Editing a nanobody against a Lactobacillales cold-shock domain protein

The most distinctive residue of this site is an arginine on a loop, next to a sheet that presents three phenylalanines to the binder. The target is a CSD (cold-shock domain) containing protein from Lactobacillales, and the binder is a nanobody. Every structure and outcome here comes from computational prediction, and no binding has been measured.

Target sequence: MLQGTVKSFDALKGFGFIEVEDEPDVFVHFSGIEGSGHKELEAGQNVELVVVAGIRGPQAAHVRVIKNTDSEDVEDEL

Starting nanobody: QVQLVESGGGLVQPGGSLRLSCAASGFTFSDYLFTWVRQAPGKGPEWIAVISHKGYTSRTDSTKGRFTISRDNAKNTLYLQMTSLKPEDTALYYCAKDDLERFSGEFDYRGPGTQVTVSS

This is the structural model for those sequences.
């Protein structure tokens, strides 16, 4: 698992780019984001990811939003 | 008609630089993502870099940051700036158009390519 920061995400087109320290930015399609429902990212979010090979080059998979404090995903529900 | 035409290839010495161009016509250039791919004889295609319609990029780690993709929407042209060229960079380089409306499968369209040969 790598850690990165969302550099951009186009919610209409369903893709974006994740910055990883000392690495090239990694393309992410919404299908690589874990979870159910509407899969989006926002610039500035911290994420975990793996990089997988694809016909369009490396892309992010198993992408999950993380926080330095573990509150972000929990506080959205209740 | 969609057209992508690459240029700027040629013979260059190791350590040299080249700037490849991909001139586009027949569609709204600014709406699409573009990719550079190279293919050496007897090898499969190798993805180099992509640039989004908003100018965000990703690139292969295999070239160690020596290649930079860019675009000029006013000129409908995609670029690949190559530096510190090595003999292993010898390949046919081509550009491809992608709108990601059909995410899986082949690119939407690609050009015929421009040859880069790195040799002394």
């Amino acid at each position: 698992m790598l850690q990165g920061t969302v550099k951009s995400f186009d919610a209409l087109k369903g893709f974006g780019f994740i910055e990883v320290e000392d690495e090239p930015d990694v393309f992410v399609h919404f299908s690589g984001i874990e979870g159910s429902g509407h899969k989006e990212l926002e610039a500035g979010q911290n994420v975990e990811l793996v990089v997988v090979a694809g016909i369009r080059g490396p892309q992010a998979a198993h992408v999950r939003v993380i926080k330095n404090t573990d509150s972000e995903d929990v506080e959205d529900e209740l | 008609q969609v057209q992508l035409v690459e240029s700027g290839g040629g013979l260059v010495q190791p350590g040299g630089s080249l700037r490849l161009s991909c001139a586009a016509s027949g569609f709204t250039f600014s709406d699409y993502l573009f990719t550079w791919v190279r293919q050496a004889p007897g090898k499969g295609p190798e993805w180099i870099a992509v640039i989004s319609h908003k100018g965000y990029t990703s690139r292969t780690d295999s070239t160690k940051g020596r290649f930079t993709i860019s675009r000029d929407n006013a000129k409908n042209t995609l670029y690949l700036q190559m530096t510190s060229l090595k003999p292993e960079d010898t390949a046919l380089y081509y550009c491809a158009k992608d709108d990601l409306e059909r995410f899986s499968g082949e690119f939407d369209y690609r050009g015929p390519g421009t040859q880069v040969t790195v040799s002394s």

Residues are numbered sequentially along each chain, with no antibody numbering scheme. In the starting model, the loop arginine, target Arg56, forms a salt bridge with binder Asp98, lies against binder Trp47, Phe103 and Phe107, and hydrogen bonds to the CDR3 backbone. The target's Phe15, Phe17 and Phe27 are covered by Leu33 in the binder's CDR1, much of CDR2, and Leu100 and Phe103 in CDR3. Each trial edits the binder and is compared with the best design so far, initially the starting nanobody.

Trial 1. H53I/Y56D/T57M/E106Y is predicted to impair binding severely. Before the edits, binder His53 hydrogen bonds to target Asp10 and rests on Lys13 and Phe15, while binder Tyr56 covers target Lys7, Ser8 and Phe17. Isoleucine cannot make that hydrogen bond, and aspartate offers little of a tyrosine's flat surface. Those are plausible costs, since binder Thr57 only grazes the target and Glu106 binds through its backbone. However, the variant has no reliable modelled placement, and the four edits cannot be separated.

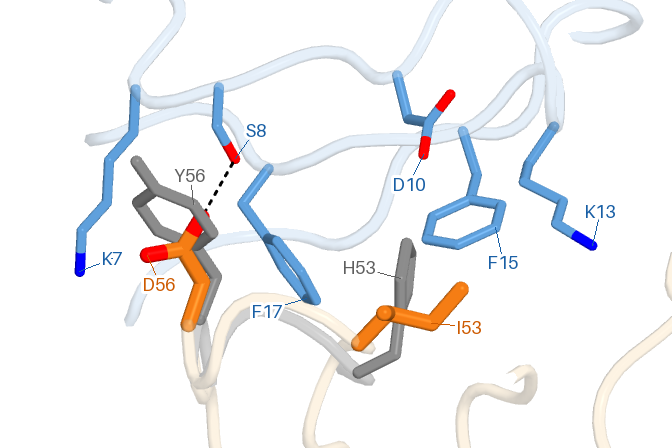
Y56D and H53I near target Lys7, Asp10, Phe15 and Phe17, with old side chains in gray, new ones in orange and target residues in blue. These views use one predicted model apiece and draw its polar contacts as dashes; the text counts only contacts that most of the models share.

Trial 2. T57S/R102Y leaves predicted binding about the same and is not kept. Binder position 57 skims target Phe17 and Asp25 as either threonine or serine, and binder position 102 only brushes target Arg56 as either arginine or tyrosine. Both seem too peripheral in this pose to matter much. Binder Ser52 picks up a contact with target Phe15, to no evident benefit.

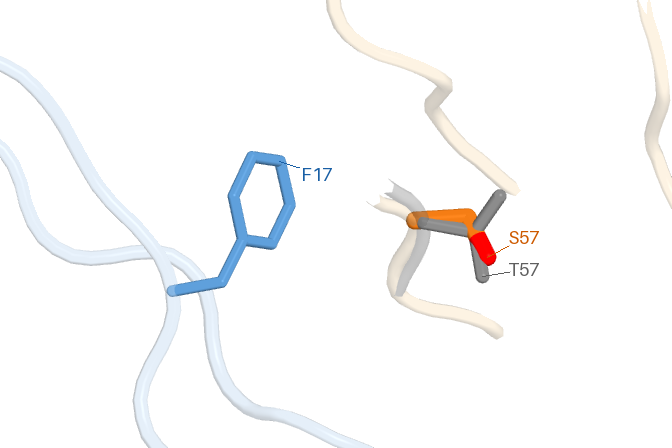
T57S in the binder's CDR2, beside target Phe17.

Trial 3. With S58Y alone, the predicted effect is strongly negative. Binder Ser58 sits against target Phe17 and hydrogen bonds to the backbone of target Asp25. An aromatic ring might seem a natural partner for a phenylalanine, but a serine this close to the target's main chain probably leaves no room for one. Crowding remains an inference, because the variant cannot be placed with confidence.

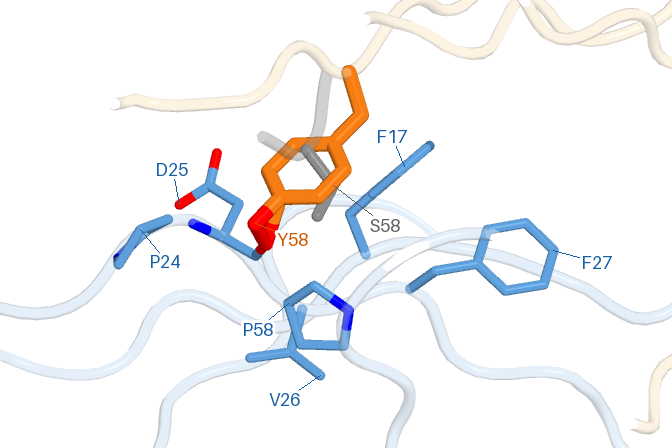
S58Y among target Phe17, Pro24, Asp25, Phe27 and Pro58.

Trial 4. The Y56W variant is expected to be a weaker binder. Tryptophan preserves the aromatic character that binder Tyr56 brings to target Lys7, Ser8 and Phe17, but it is larger, differently shaped and lacks the hydroxyl. Its own contacts are uncertain, though the result suggests that aromaticity alone does not satisfy this patch.

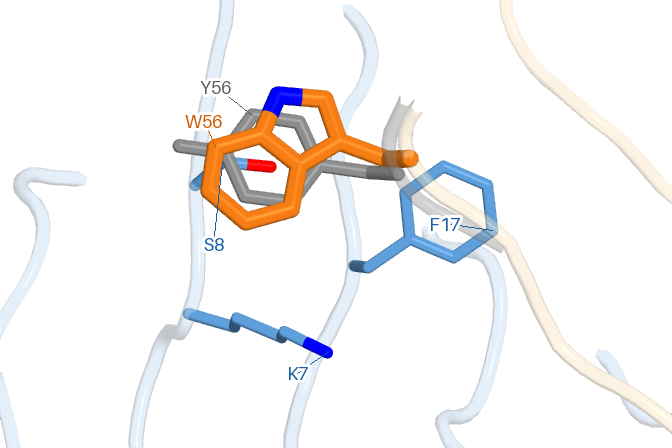
Y56W next to target Lys7, Ser8 and Phe17.

Trial 5. L33G/S52F/S58N/F107W has a large negative predicted effect. In the best design so far, binder Leu33 contacts target Phe15, binder Ser52 and Ser58 contact target Phe17, and binder Phe107 lies along target Arg56. Glycine strips away a hydrophobic side chain, while the other edits add bulk where the chains already meet. A gap, a clash or both could be responsible, and there is no dependable pose to distinguish them.

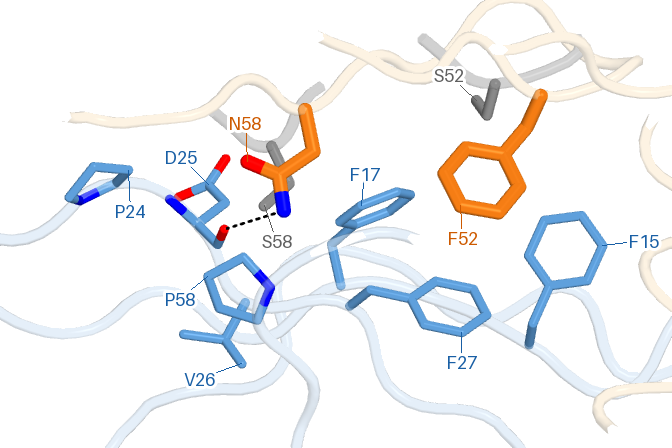
S58N and S52F with target Phe15, Phe17, Asp25 and Phe27.

Trial 6. S104D makes essentially no difference to predicted binding, so the starting nanobody remains the best design so far. Binder Ser104 has only a glancing contact with target Arg56, and the aspartate is similarly loose against target Ile55 and Arg56. Binder Ser52 again gains a contact with target Phe15. Placing an acid near an arginine does not guarantee a salt bridge, and none appears here.

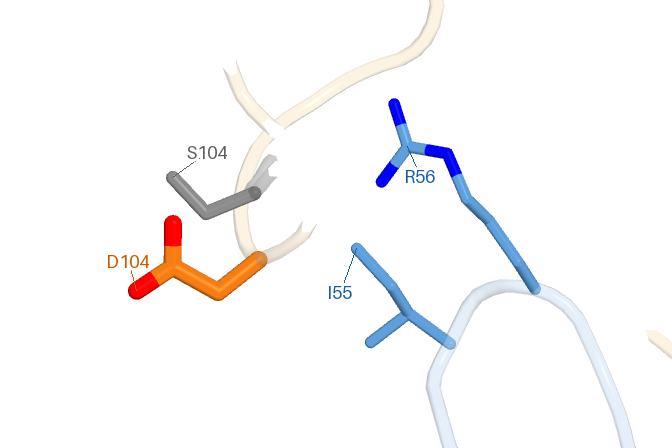
S104D in the binder's CDR3, near target Ile55 and Arg56.

Trial 7. R59V/F103L is predicted to impair binding. Binder Arg59 leans on target Pro24, and binder Phe103 spans target Phe27, His29, Arg56 and Gln59. Leucine could in principle keep the backbone hydrogen bond from position 103 to target Arg56, but it probably covers less of this broad patch. Valine also shortens the reach toward target Pro24, so with the new pose unresolved, either edit could be the cause.

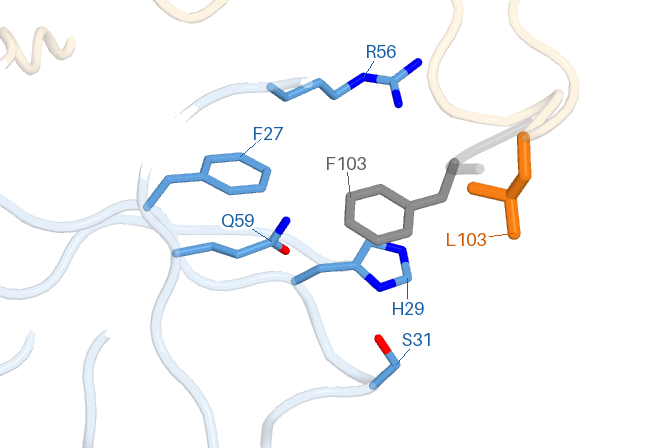
F103L, laid onto the earlier design's pose, with target Phe27, His29, Arg56 and Gln59.

Trial 8. F107Q is expected to give a much weaker binder. The ring of binder Phe107 lies against target Arg56, and aromatic faces generally pair well with arginine's flat, charged group. Glutamine offers no such face. The phenylalanine may also support the base of CDR3, and since the variant yields no trustworthy complex, the loss could reflect either role.

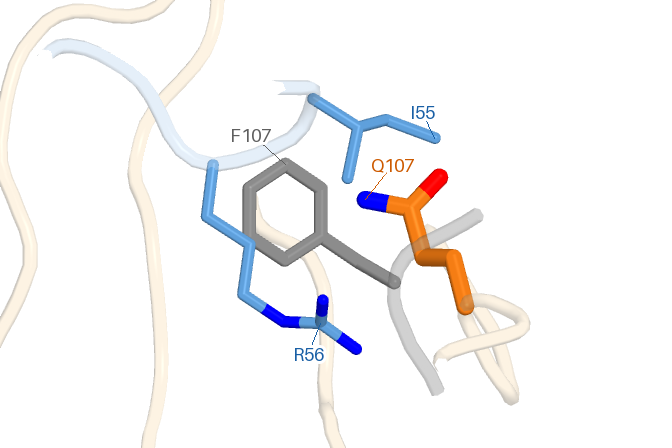
F107Q beside target Ile55 and Arg56.

Trial 9. For L33E/Y56N/S58T/E106D, the predicted effect is strongly negative. Glutamate puts a charge where binder Leu33 meets target Phe15, and asparagine removes the binder ring that covers target Lys7, Ser8 and Phe17. Threonine adds a methyl group near the backbone of target Asp25, while E106D shortens a residue that binds target Arg56 through its main chain. Poorer cover of the phenylalanines is a reasonable guess, but no edit is isolated and the new contacts are unknown.

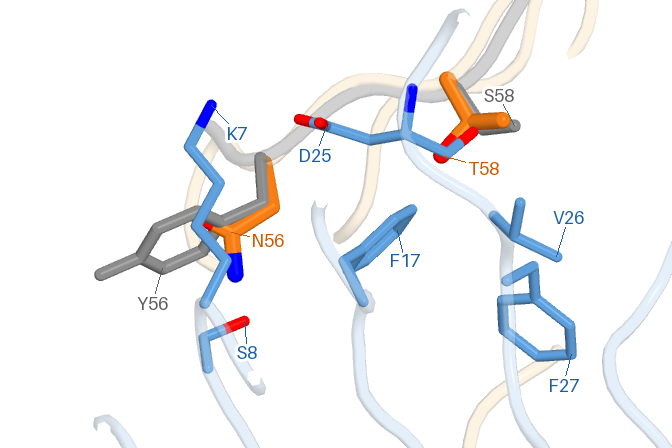
S58T and Y56N, overlaid on the earlier design's pose, with target Lys7, Ser8, Phe17 and Asp25.

Trial 10. H53V/Y56D is predicted to weaken binding greatly. As in trial 1, the binder gives up both the histidine that hydrogen bonds to target Asp10 and the tyrosine over target Phe17, and no convincing pose emerges. This time binder positions 57 and 106 are untouched, so changing these two ring-bearing residues is enough to do the damage. Their individual shares remain open.

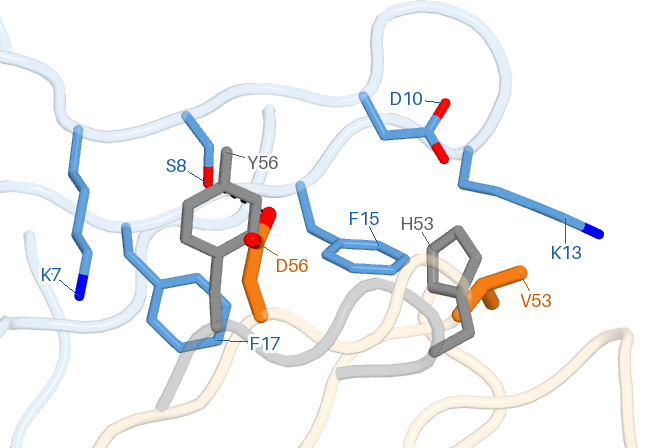
Y56D and H53V near target Lys7, Asp10, Lys13, Phe15 and Phe17.

Trial 11. T57S/L100N/R102Y/G105D is predicted to improve binding and becomes the best design so far. Where binder Arg102 only brushed target Arg56, Tyr102 now lies on target His29 and Gly32 and hydrogen bonds to the backbone of target Ala60. Binder Asn100 keeps the contact with target Phe15 but releases Phe27. Binder Asp105 loses the glycine's backbone hydrogen bond to target Arg56, and Ser57 stays peripheral. The wider interface shifts too: binder Pro45, Trp47 and Ser58 gain packing on target Ile55, Pro24 and Asp25 respectively, while binder Phe103 leaves target Phe27 and His29, and binder Ser52 loosens from target Phe17. Since T57S/R102Y is neutral in trial 2, the gain appears to need L100N, G105D or both, perhaps to reshape CDR3 so that the tyrosine can engage.

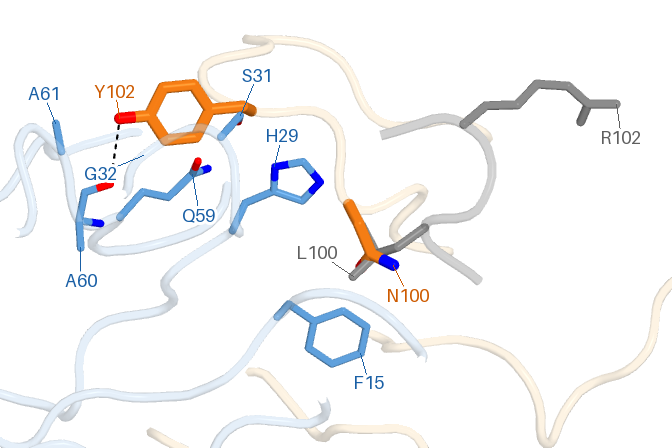
L100N and R102Y with target Phe15, His29, Gly32 and Ala60.

Trial 12. With H53Q/R59V, the nanobody is expected to be a far weaker binder. Binder Arg59 now hardly reaches target Pro24, whereas binder His53 contacts target Asp10, Lys13 and Phe15 and retains its hydrogen bond to Asp10. Glutamine can hydrogen bond but lacks the ring, which makes H53Q the likelier cause. Still, the variant's placement is uncertain, and R59V also features in the loss in trial 7.

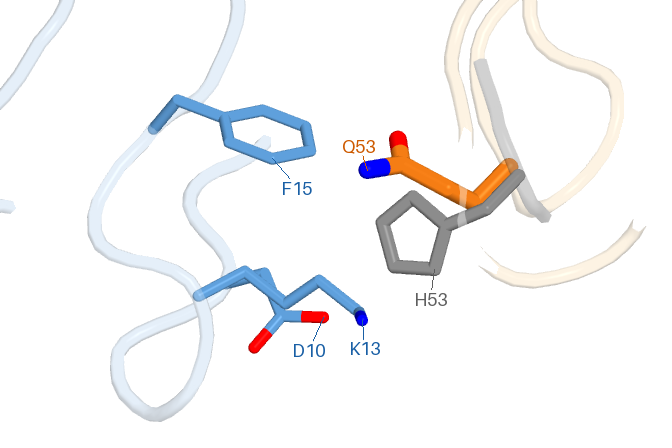
H53Q, superimposed on the earlier design's pose, with target Asp10, Lys13 and Phe15.

Trial 13. The predicted effect of S52D is positive, and the edit is carried forward. Binder Ser52 has only marginal contact with target Phe17, and the slightly longer aspartate packs against it, although a backbone hydrogen bond from binder Ser104 to target Arg56 disappears. The gain belongs to this one edit, yet the contacts explain it only partly, since a carboxylate is no obvious partner for a phenyl ring.

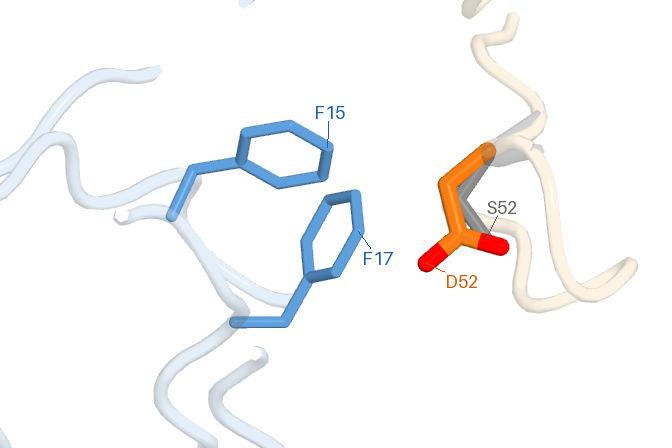
S52D beside target Phe15 and Phe17.

Trial 14. D52T/R59H/D98S/F107P is predicted to impair binding sharply. D98S removes the binder's salt bridge to target Arg56, and F107P replaces the ring lying on target Ile55 and Arg56 with a residue that constrains the backbone. Given trial 8, losing that ring may suffice. The binder also changes Asp52 at target Phe17 and Arg59 near target Pro24, and without a credible pose the blame cannot be divided.

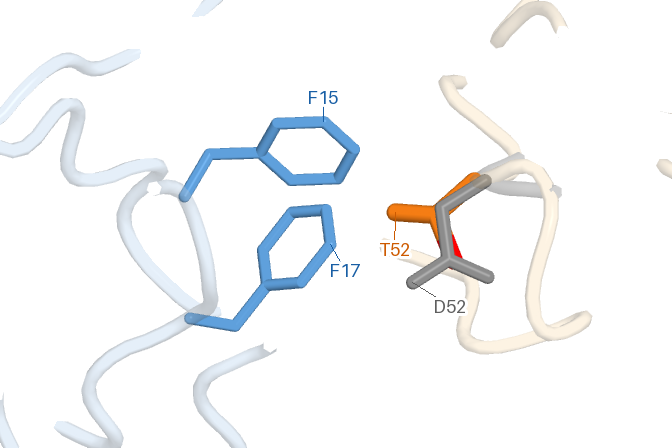
D52T, laid onto the earlier design's pose, with target Phe15 and Phe17.

Trial 15. T35L/S58Y/N100I/E101Y gives what is expected to be a much weaker binder. Beforehand, binder Thr35 just grazes target Ile55, binder Asn100 rests on target Phe15, and binder Glu101 has no consistent partner. The new contacts cannot be established, but S58Y is the main suspect. It replaces the serine fitted against target Phe17 and Asp25, and it is very damaging by itself in trial 3.

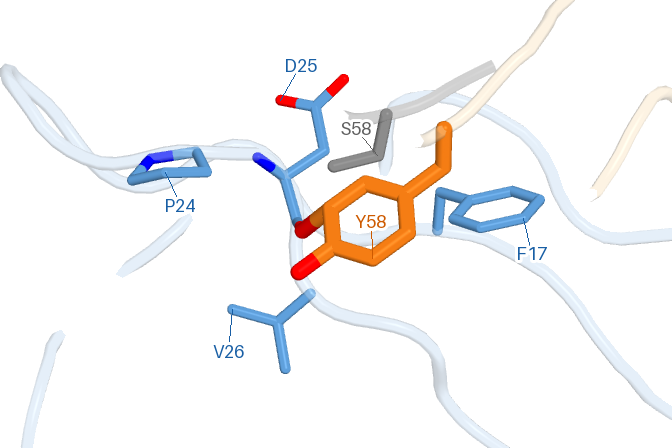
S58Y with target Phe17, Pro24, Asp25 and Val26.

Trial 16. N100G/S104D is predicted to improve binding, and both edits are kept. Binder Gly100 gives up the asparagine's packing on target Phe15, while binder Asp104 hydrogen bonds to the backbone of target Ile55, a residue the serine only skimmed. The backbone of binder Tyr102 gains a hydrogen bond to target Arg56, and binder Phe103 returns to target His29, though binder Trp47 leaves target Pro24. S104D alone is neutral in trial 6, so the benefit probably depends on the glycine or the edits kept since. One reading is that glycine's flexibility lets CDR3 settle around the target loop.

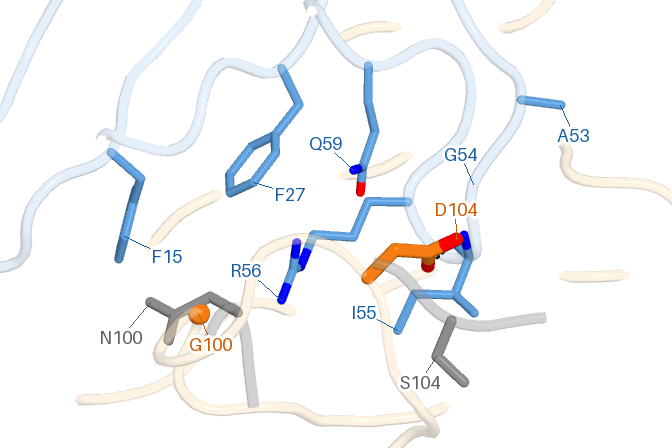
N100G and S104D with target Phe15, Phe27, Ile55 and Arg56.

The best design overall is the one from trial 16, which carries S52D/T57S/L100G/R102Y/S104D/G105D relative to the start. It is predicted to bind far better than the starting nanobody, with moderate confidence in the modelled interface.

Final nanobody: QVQLVESGGGLVQPGGSLRLSCAASGFTFSDYLFTWVRQAPGKGPEWIAVIDHKGYSSRTDSTKGRFTISRDNAKNTLYLQMTSLKPEDTALYYCAKDDGEYFDDEFDYRGPGTQVTVSS

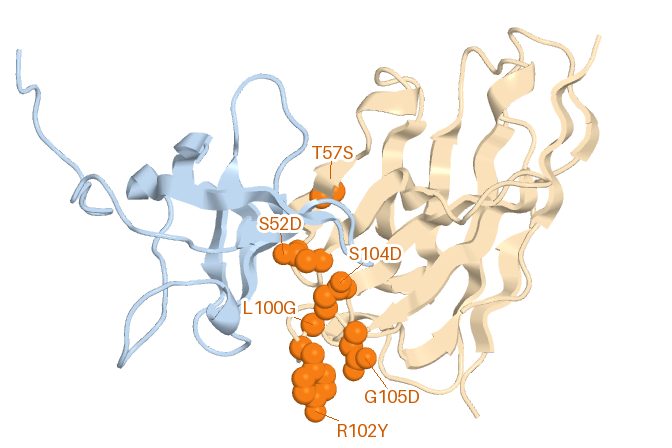
The whole final complex, with the target in pale blue, the binder in pale orange and side chains that differ from the start as orange spheres.

Around target Ile55 and Arg56, the predictions favor a binder that combines an acid, aromatic rings and backbone hydrogen bonds. Binder Asp98 supplies the salt bridge, Trp47 and Phe107 lie against the loop, and the backbones of Tyr102 and Phe103 bond to the arginine. The ring of binder Phe103 also covers target His29. Glycine at binder position 100, tyrosine at 102 and aspartates at 104 and 105 are favored in combination, with none shown to help alone.

Over the target's phenylalanines, the predictions favor keeping the binder's hydrophobic Leu33, the rings of His53 and Tyr56, and a small hydrogen-bonding serine at 58, with aspartate preferred to serine at 52. Binder Val50 on target Phe17, a salt bridge from binder Lys54 to target Asp10, and a possibly repulsive approach of binder Asp61 to target Glu23 also appear in the final model, but no trial tests them. The clearest things to avoid are tyrosine's bulk at binder position 58, loss of the ring at 107, tryptophan at 56, and replacing His53 and Tyr56 together with nonaromatic residues.